Side-chain substitutions in a nanobody directed at a DUF3540 domain-containing protein

The starting design was a 118-residue nanobody (VHH) modeled against a DUF3540 domain-containing protein from Myxococcota. All structures and outcomes below were computed, and experiments might show different effects on binding.

Target sequence: MSDSSASSEGARGAHLAWAKGGTAELVSLADDAIVLRSTTPAPPGARLEATFEGRAVKIKSHGTHKEADGSFTLKGRLVDANRELRDALARVAQGVG

Starting nanobody sequence: QVQLVESGGGLVQAGGSLRLSCVVSGSISDDYAFGWYRQAPGKQRELVAAIDDDDDTYYVDSVKGRFTISKDNAKKTVYLQMNSLKPEDTADYFCNLQQFDEGYSSVWGQGTQVTVSS

In silico complex, binder last:
């Protein structure tokens, strides 16, 4: 089993690296609706850029909720994602199993 | 500098409707989003609905189908039409402007109270 779906902290095991700094773990993806556990917050409407396995990812933030451990649950929408990126994200979101 | 003034709150019976307005003064960047947030006593302020400069909208699940966010650029006004109101909608409602051109900046209004009686 690949450990790409395993929970992790810091940069190791992070699924996305934000262009402006910080990382995020992919929690779920349904169509374009994406949920992430992020090291940084983003307000609703923010146009976010990240990389995922060397691929560009664009996300429109729908806002963040701060968690007790200081991380943020970010809800958002994928923007301009092609099929390959969507499939790659969906595989990781569901985990290998 | 940008200022936001909300109005339209009040007391309404469950099942009723209210329309909130947020009048914007000052210059707004080209890359922005407006949001309506609410805060009930003892609770965290939560997003209700948002609309950006591309008129893309977002609603939290608890208000989908009942609330509509809109804006009138000529009047520099953002609206929240609230239909089928429930007692759970009782809160202070705040208009927010996020601007993204030179890093993120946030401006809040003073809020307007909505009370929904059962």
């Amino acid at each position: 089993m690949s450990d790409s779906s395993a929970s992790s902290e810091g940069a190791r095991g992070a699924h996305l690296a934000w262009a402006k700094g910080g990382t995020a773990e992919l929690v779920s993806l349904a169509d374009d609706a994406i949920v992430l556990r992020s090291t940084t917050p983003a307000p609703p409407g923010a146009r976010l850029e990240a990389t995922f396995e060397g691929r560009a990812v664009k996300i429109k933030s729908h806002g963040t909720h701060k968690e007790a451990d200081g991380s943020f649950t970010l809800k958002g929408r994928l923007v301009d994602a092609n099929r390959e990126l969507r499939d790659a994200l969906a595989r990781v979101a569901q985990g290998v199993g | 500098q940008v200022q936001l003034v909300e109005s339209g709150g009040g007391l309404v019976q469950a099942g009723g409707s209210l329309r909130l307005s947020c009048v914007v003064s000052g210059s707004i960047s080209d890359d922005y989003a407006f949001g309506w947030y609410r805060q009930a006593p003892g609770k965290q302020r939560e997003l209700v609905a948002a609309i950006d400069d591309d008129d893309d909208t977002y609603y939290v699940d608890s208000v989908k189908g009942r609330f509509t966010i809109s804006k009138d650029n000529a009047k520099k006004t953002v609206y929240l039409q609230m239909n089928s109101l429930k007692p759970e909608d009782t809160a202070d409602y705040f208009c927010n402007l996020q601007q993204f051109d030179e890093g993120y900046s946030s401006v809040w209004g003073q809020g307007t109270q909505v009370t929904v009686s059962s």

Residues were numbered sequentially along each chain, without an antibody numbering scheme. The nanobody sat across a target loop and the neighboring strands. Its CDR3 residues Q98, F100 and Y104 lay against the target's P43, G45 and A46, and its framework residue L47 rested on the target's P44. The binder's D31 in CDR1 and D52, D53, D54 and D56 in CDR2 formed salt bridges with the target's R47, K60 and R77, while its Y58 lay against the target's H62. Each trial was built on and compared with the parent sequence, meaning the best design up to that point.

1. The D31Q+F100L+Y104W substitutions were predicted to boost affinity for the target. In CDR3, W104 kept the tyrosine's contacts with the target's P43 and A46 and also reached A42 and L48, as suits a broader ring on a nonpolar surface. L100 stayed against the target's G45 and A46 but left P43. In CDR1, Q31 gave up the salt bridge to the target's R47 and only grazed it, while the binder's framework Q44 gained a hydrogen bond to the target's H65. This trial could not apportion the credit, and all three substitutions entered the parent sequence.

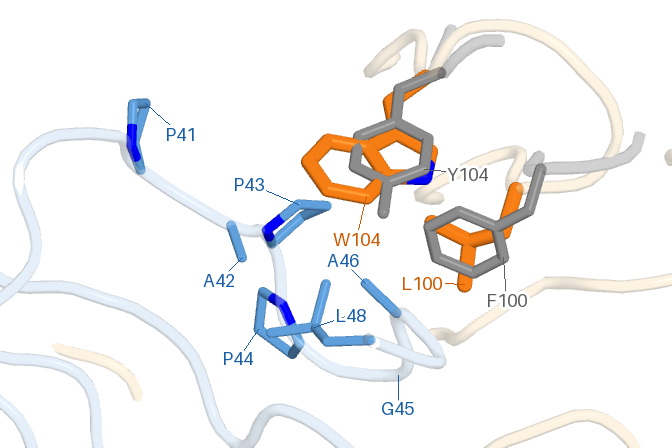
Y104W and F100L beside target residues P41 to A46 and L48, with old side chains in gray, new ones in orange and target residues in blue. In every panel, a dashed line is a polar contact in that particular model; the text counts only contacts that most of the models share.

2. Once A33V was introduced, the predicted interaction weakened sharply. The alanine, in CDR1, had lightly touched the target's P44 and G45, and with valine no reliable pose was obtained. A branched side chain may have been too bulky so close to the target backbone. Alanine was retained.

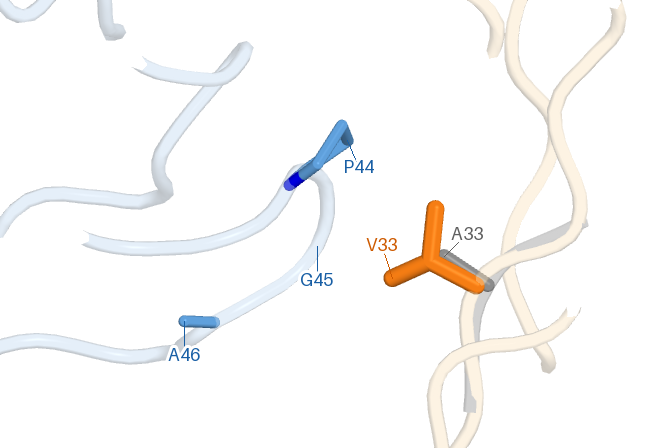
A33V laid onto the earlier design's pose, near target P44, G45 and A46.

3. After D56E, the binder showed a predicted gain in affinity over the parent sequence. In the parent, this CDR2 aspartate had paired with the target's K60. Glutamate bridged both K60 and R77, lay along R77 and formed a hydrogen bond to the target's H62. The extra methylene probably let the same charge reach further into this basic patch. Although the binder's Q44 lost its hydrogen bond to the target's H65, E56 was carried forward.

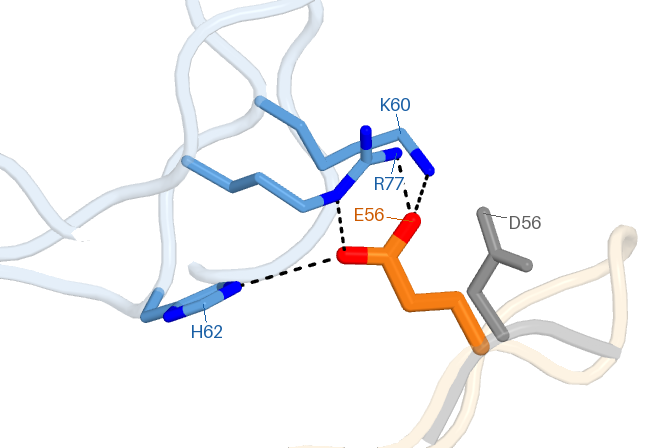
D56E with target K60, H62 and R77.

4. In the case of L100F, predicted binding got worse. Restoring phenylalanine to this CDR3 position kept the contacts with the target's G45 and A46 and added P43, so the contacts did not explain the loss. The rigid ring may have fitted the shallow surface less comfortably than leucine, which remained in the parent sequence.

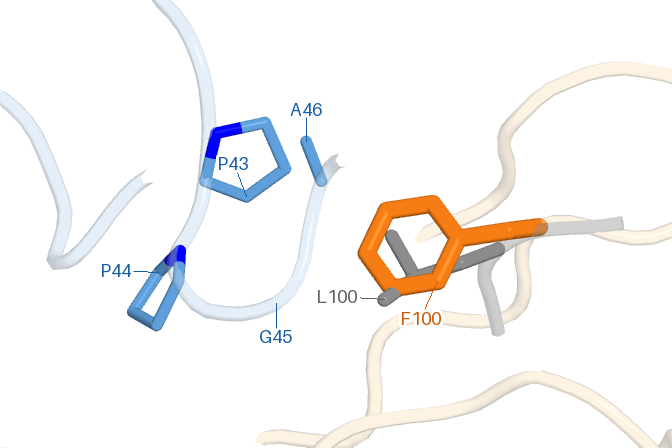
L100F against target P43, P44, G45 and A46.

5. With D54Y, the modeled complex seemed far more loosely bound. The CDR2 aspartate had formed salt bridges with the target's R47 and K60, whereas tyrosine merely lay against R47. The binder's Q31 also lost its contact with that arginine. An aromatic ring was apparently a poor replacement for a carboxylate between positive side chains, and D54 was kept.

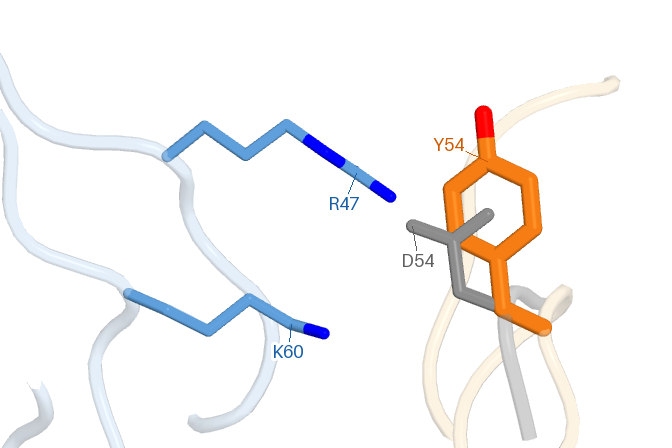
D54Y with target R47 and K60.

6. When E56R was modeled, the complex was destabilized. Arginine still lay against the target's R77, but it brought like charges together and forfeited the glutamate's salt bridges and its hydrogen bond to the target's H62. The binder's D52 picked up a salt bridge to R77, and its D53 one to K60. These rearrangements seemed insufficient to offset the charge reversal, and the parent sequence kept E56.

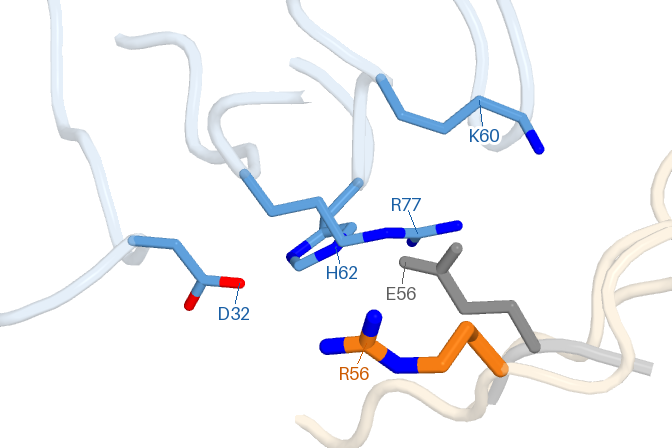
E56R among target D32, K60, H62 and R77.

7. The D54R substitution was predicted to compromise affinity severely. No dependable pose emerged, so the arginine's contacts could not be described. It placed a positive charge where aspartate had paired with the target's R47 and K60, making repulsion a likely cause. Together with the tyrosine result, this pointed to a need for negative charge at position 54, and the substitution was discarded.

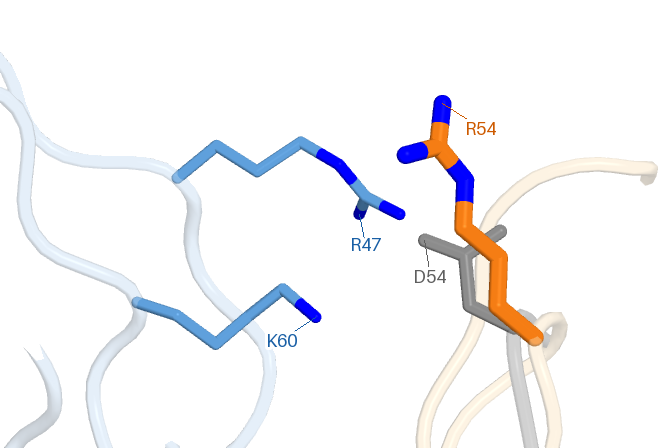
D54R laid onto the earlier design's pose, beside target R47 and K60.

8. Once E56D+L100F+W104Y were introduced, the computed interaction weakened. All three restored starting residues. D56 bridged the target's K60 and R77 but lacked the hydrogen bond to H62 and the packing along R77. Y104 no longer reached the target's A42 and L48, F100 added P43, and the binder's Q31 lost contact with the target's R47. The result agreed with the single substitutions at 56 and 100, but did not isolate the value of tryptophan. The parent sequence was unchanged.

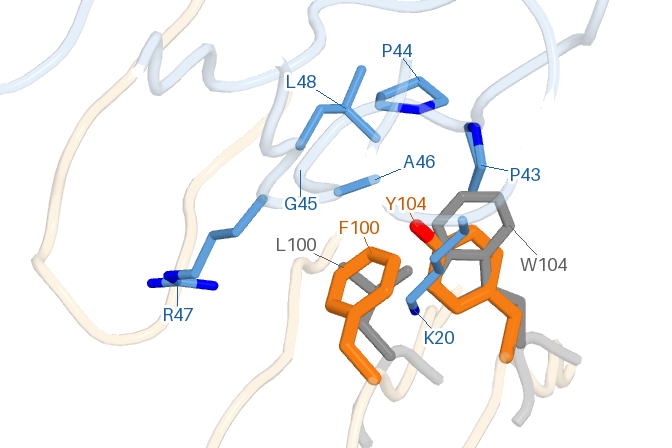
W104Y and L100F near target K20 and P43 to L48.

9. After Q98D+L100Y+W104Q, the binder showed a large loss in predicted affinity and could not be placed with confidence. In the parent, these CDR3 residues had together covered the target's A42, P43, G45, A46 and L48. A charge beside proline, a larger ring at 100 and an amide in place of the indole could each have suited that nonpolar surface poorly. Their effects were not separable, and none was kept.

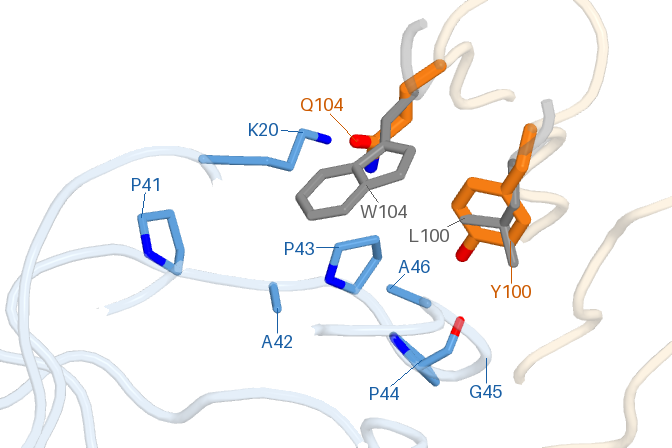
L100Y and W104Q laid onto the earlier design's pose, near target K20 and P41 to A46.

10. For Y58E, binding was predicted to get worse. Both side chains lay against the target's H62, so the contacts gave no clear reason. A flat aromatic ring may have made a better partner for histidine than a flexible carboxylate, which gained no salt bridge here. Y58 stayed in CDR2.

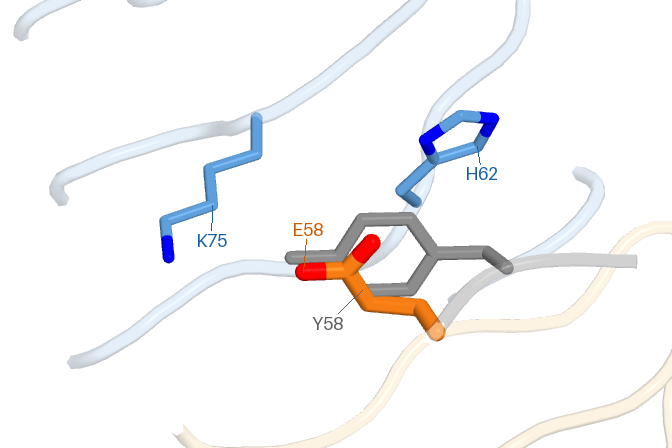
Y58E with target H62 and K75.

11. With A33S+Q98N+S105T, the modeled complex seemed more tightly bound. Where alanine had only brushed the target, S33 formed a hydrogen bond to the backbone of P44. In CDR3, N98 preserved the contact with the target's P43, position 105 made no lasting contact as either serine or threonine, and L100 lost its contact with the target's A46. A small hydroxyl meeting an exposed backbone offered a plausible explanation, although serine was not tested alone. All three substitutions joined the parent sequence.

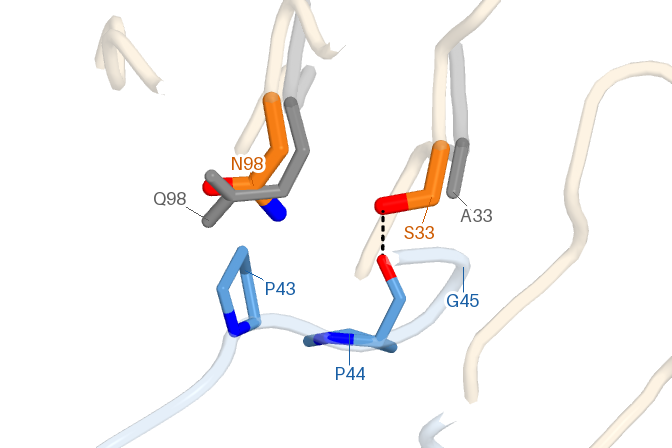
Q98N and A33S beside target P43, P44 and G45.

12. When E56D+L100F+W104Y were modeled on this updated parent, the complex was strongly destabilized. D56 again kept its salt bridges while losing the hydrogen bond to the target's H62 and the packing on R77. F100 added A46 to the leucine's contacts with the target's P43 and G45, but Y104 touched only P43, giving up A42, A46 and L48. That narrower coverage may have explained why the loss was larger than in trial 8. The substitutions were not adopted.

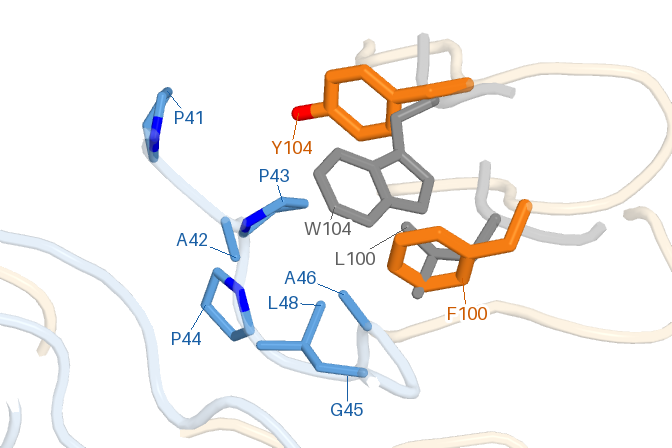
L100F and W104Y against target P41 to A46 and L48.

13. The S33D+E56D+Y58Q substitutions were predicted to reduce affinity greatly, and yielded no trustworthy pose. They replaced the hydroxyl that had bonded to the target's P44 backbone, shortened the acid facing K60 and R77, and removed the ring beside H62. A carboxylate at 33 would normally be unable to donate a hydrogen bond, but the loss could not be assigned to any one change. The parent sequence stood.

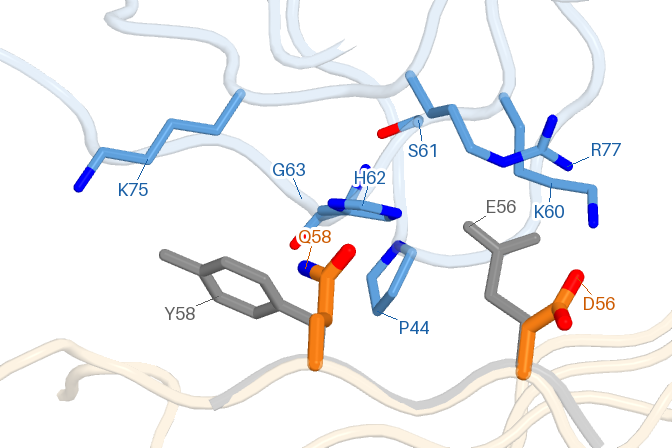
E56D and Y58Q laid onto the earlier design's pose, near target K60 to G63, K75 and R77.

14. Once S33V+D54E+L100M were introduced, the predicted interaction weakened greatly and the pose shifted. V33 lay against the target's P43, G45 and A46 without serine's hydrogen bond, E54 paired with R47 but not K60, and M100 moved from P43 and G45 to K20. The binder's D52 and E56 gained salt bridges to the target's R47, while its Q31, A50 and E56 lost their respective contacts with R47, P44 and H62. Valine may have displaced the binder, consistent with trial 2, although the other changes could have contributed. None was retained.

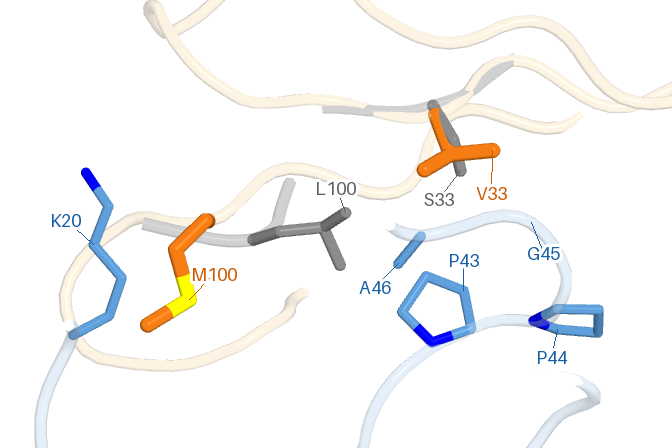
S33V and L100M with the old binder laid onto the new pose, near target K20 and P43 to A46.

15. After D52L+E56L+Y58Q, predicted affinity fell far below that of the parent sequence. L52 lay against the target's G45 and K60 without the former salt bridge, and L56 only skimmed H62, abandoning K60 and R77. Q58 both touched and hydrogen-bonded to H62. The binder's unchanged D53 and D54 also lost their salt bridges to the target's R47, and Q31 lost contact with it. Removing acids from CDR2 seemed to have loosened the wider charge network, and the variant was set aside.

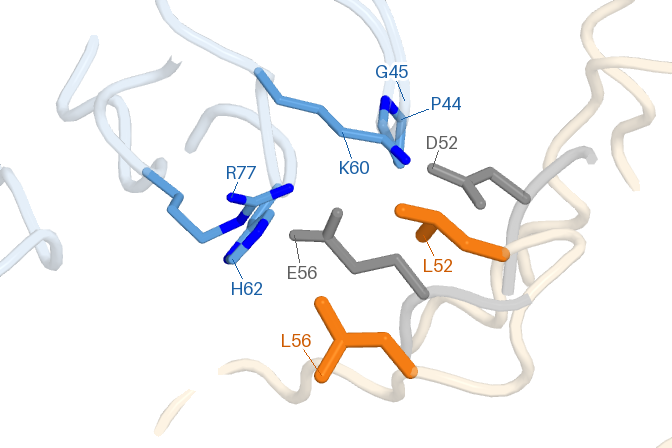
E56L and D52L with target P44, G45, K60, H62 and R77.

16. In the case of S33K+D53G+L100F, predicted binding got much worse, with no credible pose. Lysine put a long, charged side chain where serine had met the target's P44 backbone, glycine removed an acid that had paired with the target's R47, and phenylalanine had already fared worse than leucine alone. Any of these could have contributed, and the parent sequence was kept.

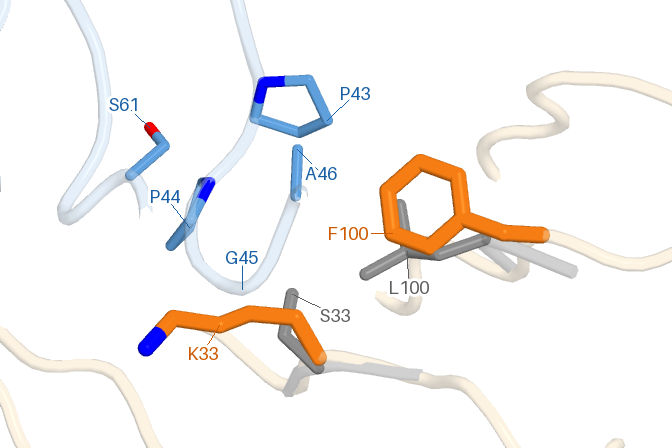
L100F and S33K laid onto the earlier design's pose, near target P43 to A46 and S61.

The best design overall came from trial 11 and carried D31Q+A33S+D56E+Q98N+F100L+Y104W+S105T. It was predicted to bind far better than the starting design, and its interface was modeled with confidence. In that model, the binder's framework also took part, with L47 on the target's P44 and Q44 lying against the target's H65 and hydrogen-bonding to the K66 backbone.

Final nanobody sequence: QVQLVESGGGLVQAGGSLRLSCVVSGSISDQYSFGWYRQAPGKQRELVAAIDDDDETYYVDSVKGRFTISKDNAKKTVYLQMNSLKPEDTADYFCNLNQLDEGWTSVWGQGTQVTVSS

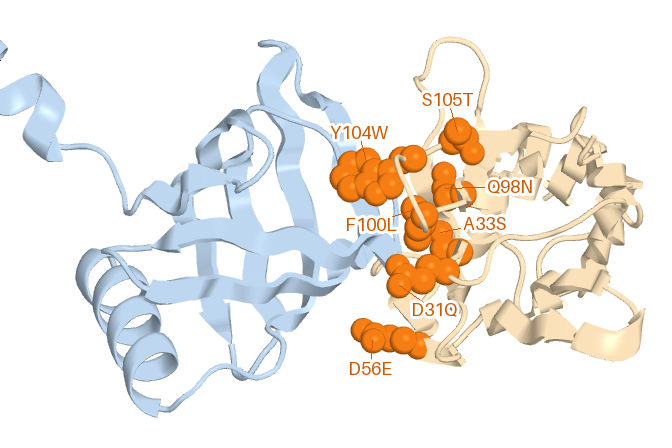
The whole final complex, with the target in pale blue, the binder in pale orange and side chains that differ from the start as orange spheres.

Taken together, the predictions favored an acidic CDR2 facing the target's R47, K60 and R77. Aspartate at binder position 54 and glutamate at 56 had the most direct support, with aspartates at 52 and 53 completing the network, and tyrosine was preferred to glutamate at 58, beside the target's H62. Over the target's nonpolar stretch from A42 to A46 and nearby L48, the predictions favored leucine at 100 and, on evidence from combined substitutions only, tryptophan at 104, a neutral amide at 98 and a small serine at 33 that could bond to the P44 backbone. They argued against positive charge at 54 or 56, replacing the CDR2 acids with uncharged side chains, phenylalanine at 100, and valine or probably any larger residue at 33.